# Shaping a nanobody against the abasic site processing protein

The target is the abasic site processing protein from Alphaproteobacteria: MCNLYSFGSPGRVMDAANKALGGEVKLGAQAGNLAEDYVGADSDGPVIRAAGDGYEIDVLRWGFPPTSPKDKDGKWEPPITNIRNLKSRWWTDVNREYLYEARYRCLVPFSAFAEPVSGKGRENAWFETTKAQGFFAGIWRPWEGDTRLVPVEGKARRQRAQAALELYAFLTTEPNGIVKPIHPKAMPVILTDPADLRDWMSGGEESLRLQRPLGEKGIMLSSA

The starting nanobody, numbered sequentially along its chain: QVQLVETGGGLVQPGGSLRLSCTASGFTFNHSAMNWVRQAPGKGLEWLSGIGPSGRSAYYADSVKGRFTISRDNAKNTLYLQMNSLQPDDTAVYFCAKRKYDSSYVYRDVENFAYWGQGTQVTVSS

A model of the two together, with the target as the first chain:
């Protein structure tokens, strides 16, 4: 399960997206302060989504609502950062509009992504695309509630408080031959081909065929 | 220095409409969520509506949902509230407000807001 990735230069991302999407991609609200940084689960990250006749880079919160805020033991459930089972009612019913409608599709740019090394401990292996700028196949939604950790005036640490956020998550799939020896459970769906980028952003059920691993020649293990 | 200036209030008959404006300066307007809050005579502050930095997502208190519409024009640094179907209990001073730090999150609890306009009076009466 991918819960950590890096975001690279906004200029490179915008260049790749402009070429692929055929429209102007511009910096949206909050995106003017983007820097190369790591993106962790339940933190803010950049995405590309439709805006008027074109596209923009915006900063959204990584993690869809869990099926229940707390488990049966009363512990807080983590947000859903990765989407694997597209056949579950959580995706075919509860979140259907966000999965199927083009206005809720997004591309999640990354420079590298981390997967836990199979076995014990907290060790990560890092992967990147070999040539083209990579994008995860994402969805987004508006959300409001009081169960998410947010900045609150006068508090040093985030608190659970009433707020409205814009959330995102992205698809995962079975790992390819580069990722599987290190992390056999999953890898992100990665899009690099301009036609695939446009197909994903067009929405609809047919675009869900893109839930497949990128070929092995498109992925490499980053040097440590 | 952050400044928020509301205009557009006035006297209106029940069932009438008004459009409020809030002109912003002293910060990067399109980096911040913005809010409308009102205070009726003898009452506390009531959050009415909030809107994200891009204007894409808007949120409303139940008391005004369906009657009021929040919007923003980021090119003009201006926040709007279109108020329709006004009733006497909408009589209040109306404020625009924001958090101290730029944020894309929209908060309903007014204690999170650090900057406020002077307010504009709306009176709904025959």
């Amino acid at each position: 399960m991918c819960n950590l990735y890096s975001f690279g230069s906004p200029g490179r991302v915008m260049d790749a997206a402009n070429k692929a999407l055929g429209g102007e991609v511009k910096l949206g609200a909050q995106a003017g302060n983007l820097a190369e940084d790591y993106v962790g689960a339940d933190s803010d990250g950049p995405v590309i989504r439709a805006a008027g006749d074109g596209y923009e880079i915006d900063v959204l919160r990584w993690g869809f609502p869990p099926t229940s805020p707390k488990d049966k033991d009363g512990k807080w459930e983590p947000p859903i950062t990765n989407i694997r089972n597209l056949k579950s009612r959580w995706w075919t019913d509860v979140n259907r509009e966000y999965l199927y409608e083009a206005r809720y599709r997004c591309l999640v740019p990354f420079s590298a992504f981390a997967e836990p090394v199979s076995g014990k401990g907290r060790e990560n292996a890092w992967f990147e695309t070999t040539k083209a700028q990579g994008f995860f196949a994402g969805i987004w939604r508006p959300w409001e509630g009081d169960t998410r950790l947010v900045p609150v005036e006068g508090k040093a640490r985030r608190q659970r408080a009433q707020a409205a956020l814009e959330l995102y998550a992205f698809l995962t799939t079975e790992p390819n031959g580069i990722v599987k020896p290190i992390h056999p459970k999953a890898m992100p769906v990665i899009l690099t081909d301009p036609a695939d980028l446009r197909d994903w952003m067009s929405g609809g059920e047919e675009s869900l065929r893109l839930q497949r691993p990128l070929g092995e020649k498109g992925i490499m293990l980053s040097s440590a | 220095q952050v400044q928020l200036v509301e205009t557009g209030g006035g006297l209106v008959q029940p069932g009438g409409s008004l459009r409020l404006s809030c002109t912003a300066s002293g910060f990067t307007f399109n980096h911040s969520a913005m809010n409308w809050v009102r205070q009726a005579p003898g009452k506390g502050l009531e959050w009415l509506s909030g809107i994200g930095p891009s204007g894409r997502s808007a949120y409303y208190a139940d008391s005004v949902k369906g009657r009021f519409t929040i919007s923003r024009d980021n090119a003009k640094n201006t926040l709007y509230l279109q108020m329709n179907s006004l009733q006497p209990d909408d009589t209040a001073v109306y404020f625009c407000a924001k958090r101290k730090y730029d944020s894309s999150y929209v908060y309903r609890d007014v204690e999170n807001f650090a900057y406020w306009g002077q307010g504009t009076q709306v009176t709904v009466s025959s």

All structures and binding outcomes here are computed predictions, not measurements.

## Side chains of CDR3 and CDR2

The first candidate swaps R to F at position 108 of the binder, in CDR3, and is predicted to boost binding. R108 forms a salt bridge with target E144 and rests against Q162. The phenyl ring lies against both and also reaches target A164, suggesting that this spot rewards broad packing over a charge pair. F108 is carried forward.

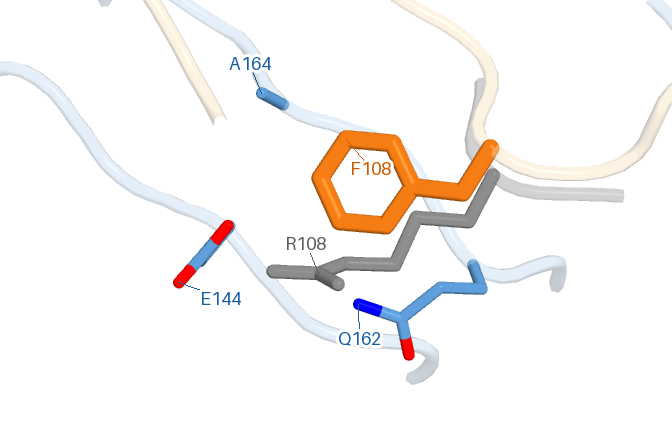
R to F at position 108, with the old side chain gray, the new one orange, and target E144, Q162 and A164 blue. The close-ups each come from a single predicted structure, whose polar contacts are dashed; the discussion ignores those that don't recur across predictions.

Swapping S to Q at position 32 and Y to W at position 105 is expected to hurt badly against the best design so far. Binder S32 only grazes target Q30, but Y105 hydrogen-bonds to target D44 and R61 and nestles against V150, P151 and L165. The larger indole may not fit, though there is no reliable model of this complex to check. Neither swap is kept.

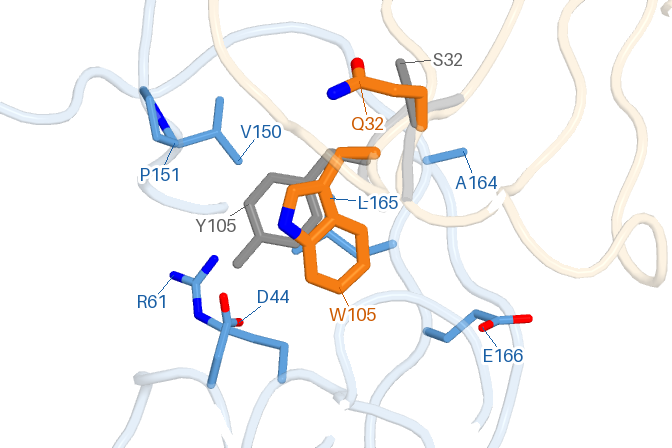
Y to W at position 105 and S to Q at position 32, overlaid on the earlier pose with target D44, R61, P151 and L165.

Next come R to G at position 56 and Y to L at position 107, and predicted binding diminishes sharply. In CDR2, R56 lies against target R49 and W140 and hydrogen-bonds to the A50 backbone. Binder Y107 touches target V150 and P151, hydrogen-bonding to the latter's backbone. Neither new side chain can make such bonds, and the candidate, lacking a dependable pose, is dropped.

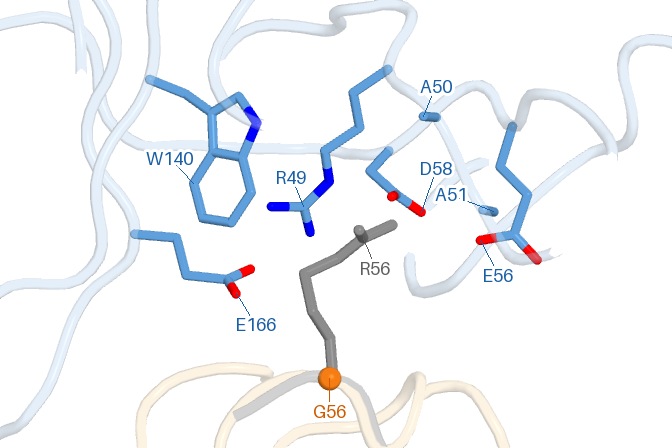
R to G at position 56, overlaid on the earlier pose with target R49, A50 and W140.

On its own, R to G at position 56 is predicted to diminish binding. Glycine holds no lasting contact with the target. Arginine's packing and hydrogen bond apparently outweigh the cost of sitting near the positive charge of target R49, so R56 stays.

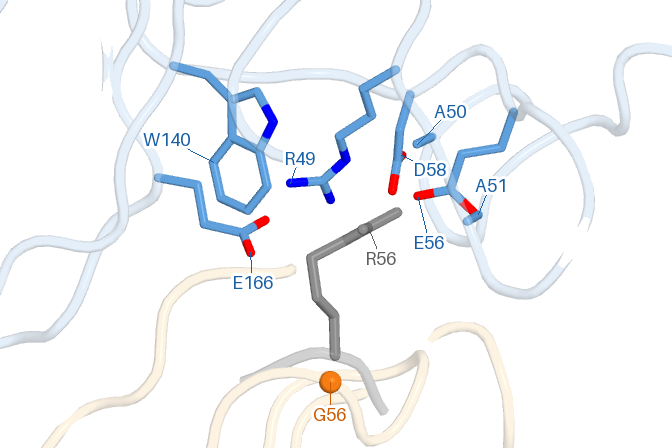
R to G at position 56, beside target R49, A50, E56, D58 and W140.

Pairing R to G at position 56 with Y to S at position 105 is expected to hurt greatly. The nanobody can no longer be placed with confidence. Since the glycine alone costs less, losing the ring that meets target V150, P151 and L165 probably adds to the damage. Both swaps are discarded.

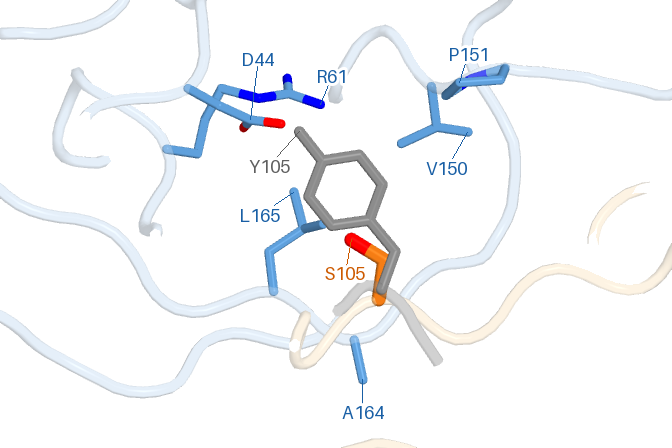
Y to S at position 105, among target D44, R61, V150, P151 and L165.

With V to I at position 106 and Y to L at position 107, predicted binding is essentially unchanged. Position 106 keeps its backbone hydrogen bond to target A164. L107 touches target V150 and A163 but gives up the bond to the P151 backbone, which binder R99 now supplies, perhaps in compensation. Binder N112 loses its bond to target E153, and binder P53 shifts from target A29 to Q30. The best design so far stands.

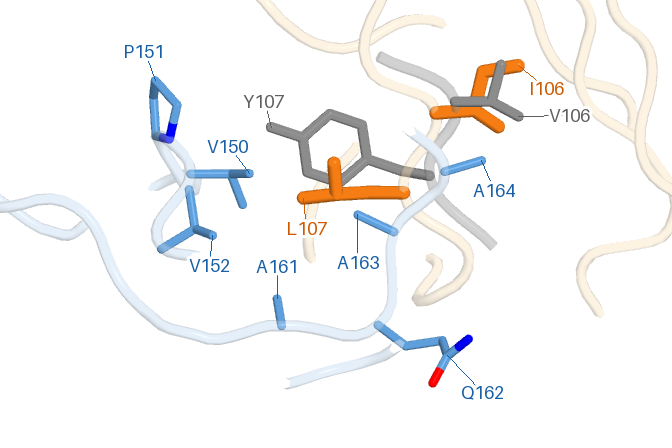
V to I at position 106 and Y to L at position 107, with target V150, P151, A163 and A164.

## CDR1 and its neighbouring loops

A candidate carrying H to N at position 31 and Y to D at position 101 is expected to help. N31 retains histidine's backbone hydrogen bond to target Q30, adds a bond to that residue's backbone and packs against it. Elsewhere, binder S54, S57 and Y107 gain contacts with target R49, E166 and A163, respectively. Position 101 has no stable contact before or after, so the asparagine is the likelier cause, but neither swap is tested alone. Both are carried forward.

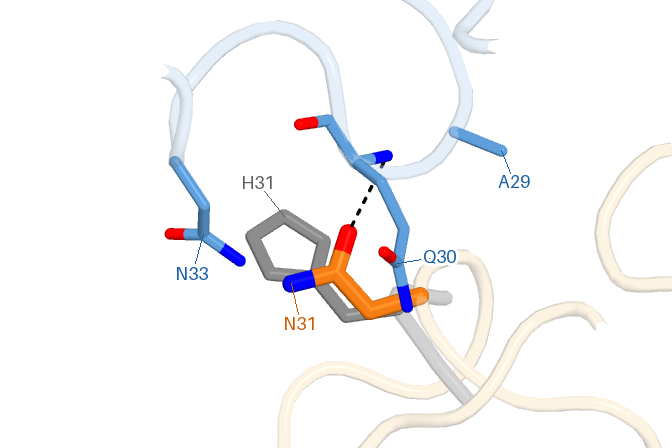
H to N at position 31, near target A29, Q30 and N33.

Swapping S to Y at position 57 and Y to D at position 107 is predicted to diminish binding severely. The small S57 hydrogen-bonds to target E166, where tyrosine may be crowded. Aspartate at 107 would put a charge against the nonpolar target residues V150, P151 and A163. No trustworthy pose emerges to separate these explanations, and the pair is set aside.

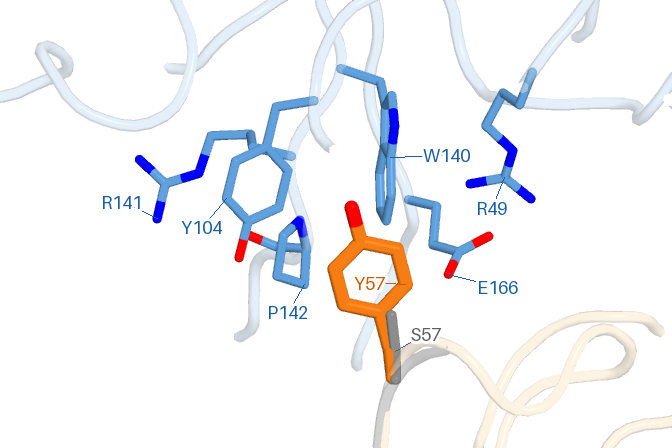
S to Y at position 57, overlaid on the earlier pose with target R49, W140, P142 and E166.

Together, S to R at position 104 and Y to F at position 105 are predicted to boost binding. Where S104 merely brushes target Q30, R104 forms a salt bridge with D44, lies against V59 and hydrogen-bonds to its backbone, despite the nearby positive charge of target R61. F105 loses the hydroxyl's bonds to D44 and R61 and the contact with V150, but still covers target P151 and L165. Binder Y59 also gains contact with target P142. Arginine seems to take over as the partner of D44, and both swaps join the best design so far.

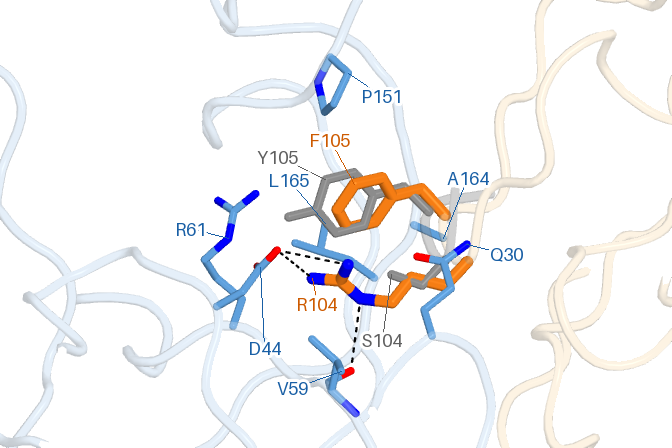
S to R at position 104 and Y to F at position 105, with target D44, V59, R61, P151 and L165.

The swap of N to W at position 30 is expected to hurt considerably. N30 only skims target A29, yet the tryptophan candidate finds no convincing pose and is dropped. A light contact need not mean spare room: the bulky ring may clash or distort CDR1.

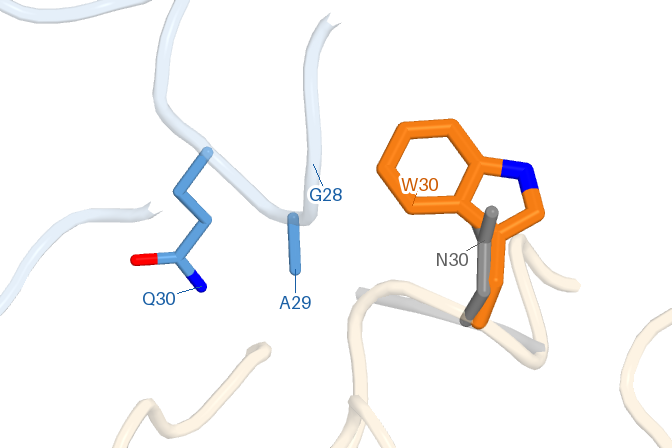
N to W at position 30, overlaid on the earlier pose with target G28, A29 and Q30.

When N to D at position 31 accompanies P to L at position 53, predicted binding diminishes steeply. N31 engages target Q30, and P53 sits on target A29. Aspartate lacks asparagine's side-chain hydrogen-bond donor, while leucine is larger and more flexible than proline. Without a reliable model, either could be responsible, and neither is kept.

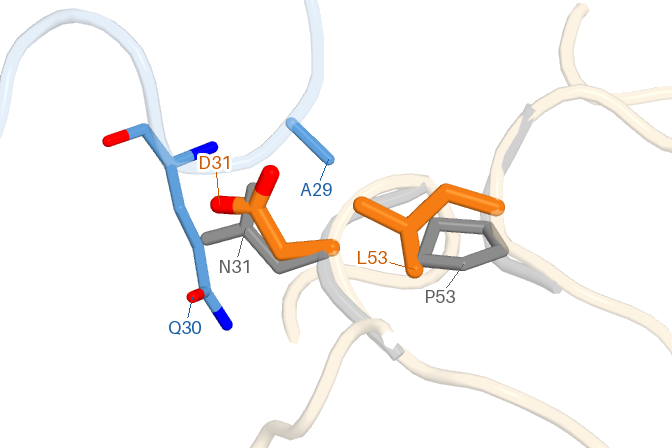
N to D at position 31 and P to L at position 53, overlaid on the earlier pose with target A29 and Q30.

## CDR3 along the target's strands

Going back from R to S at position 104 is expected to hurt badly. The contacts with target D44 and V59 vanish, leaving a faint touch on Q30, although binder F105 now reaches target V150. This points to arginine as the source of the earlier pair's gain, at least when position 105 has no hydroxyl to offer D44. R104 stays.

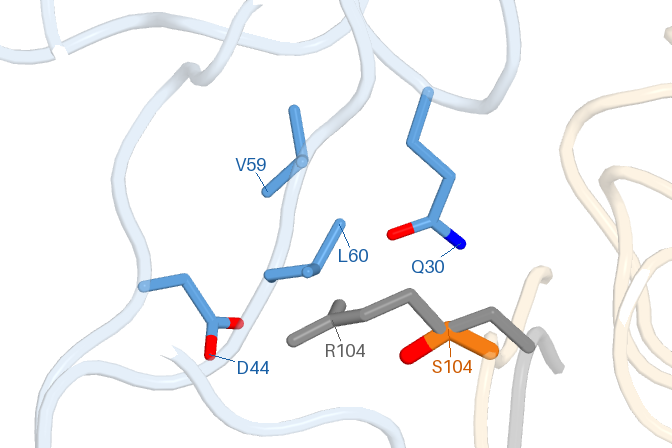
R to S at position 104, with target Q30, D44, V59 and L60.

Reverting N to H at position 31 and F to R at position 108 is predicted to diminish binding greatly. The swaps remove the asparagine that fits target Q30 and the ring that spans target E144, Q162 and A164, and the pose becomes uncertain. This agrees with the earlier gains without showing each position's share. N31 and F108 remain.

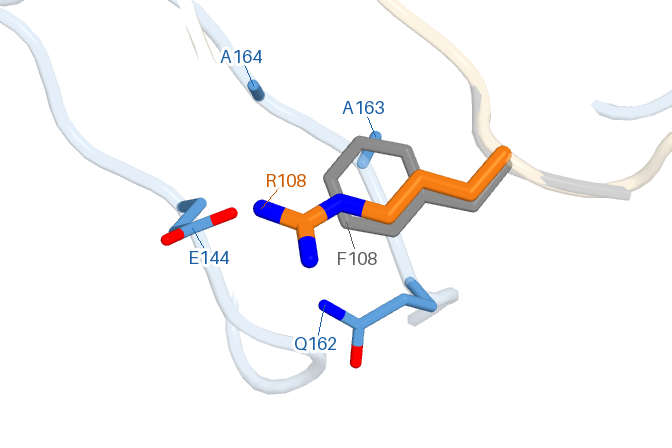
F to R at position 108, overlaid on the earlier pose with target E144, Q162 and A164.

Alone, V to I at position 106 is expected to hurt. The backbone bond to target A164 persists, and isoleucine adds packing there. Binder F105 and F108 gain contacts with target V150 and A163, respectively, while binder Y59 loses target P142. These changes do not clearly explain the outcome. V106 is retained.

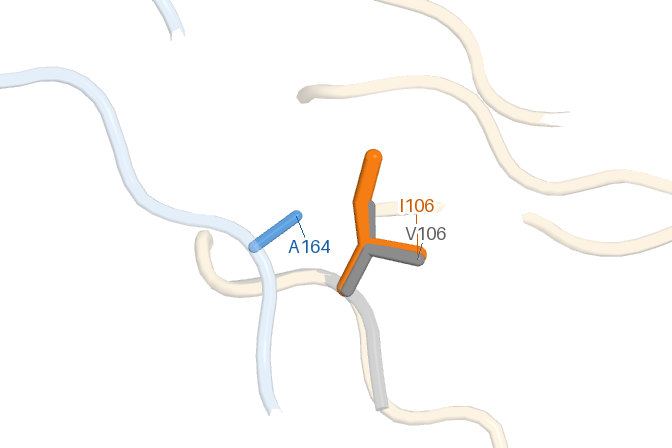
V to I at position 106, beside target A164.

## The whole interface

The best design overall combines N31, D101, R104, F105 and F108, a set predicted to boost binding greatly over the start: QVQLVETGGGLVQPGGSLRLSCTASGFTFNNSAMNWVRQAPGKGLEWLSGIGPSGRSAYYADSVKGRFTISRDNAKNTLYLQMNSLQPDDTAVYFCAKRKDDSRFVYFDVENFAYWGQGTQVTVSS

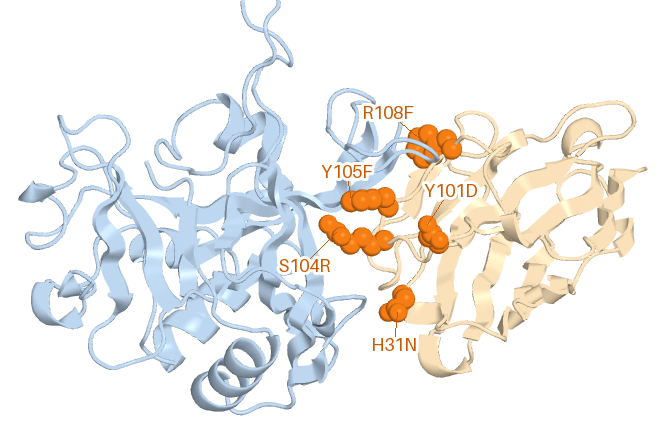
The final complex, with the target pale blue, the binder pale orange and the side chains that differ from the start as orange spheres.

The predictions favor a CDR3 with arginine at 104 to pair with target D44, a phenyl ring at 105 against P151 and L165, and another at 108 across E144, Q162 and A164. Valine suffices at 106, where the backbone makes the bond. Position 107 suits tyrosine, with leucine tolerated alongside I106. In the other loops, the favored design has asparagine at 31 against target Q30, proline at 53 on A29, arginine at 56 between W140 and the acidic E56 and D58, and serine at 57 bonded to E166.

The predictions disfavor stripping the arginine from 56 or 104, and adding bulk at 30 or 106. On the weaker evidence of paired swaps, they also argue against tryptophan or serine at 105, aspartate at 31 or 107, and larger side chains at 32, 53 or 57.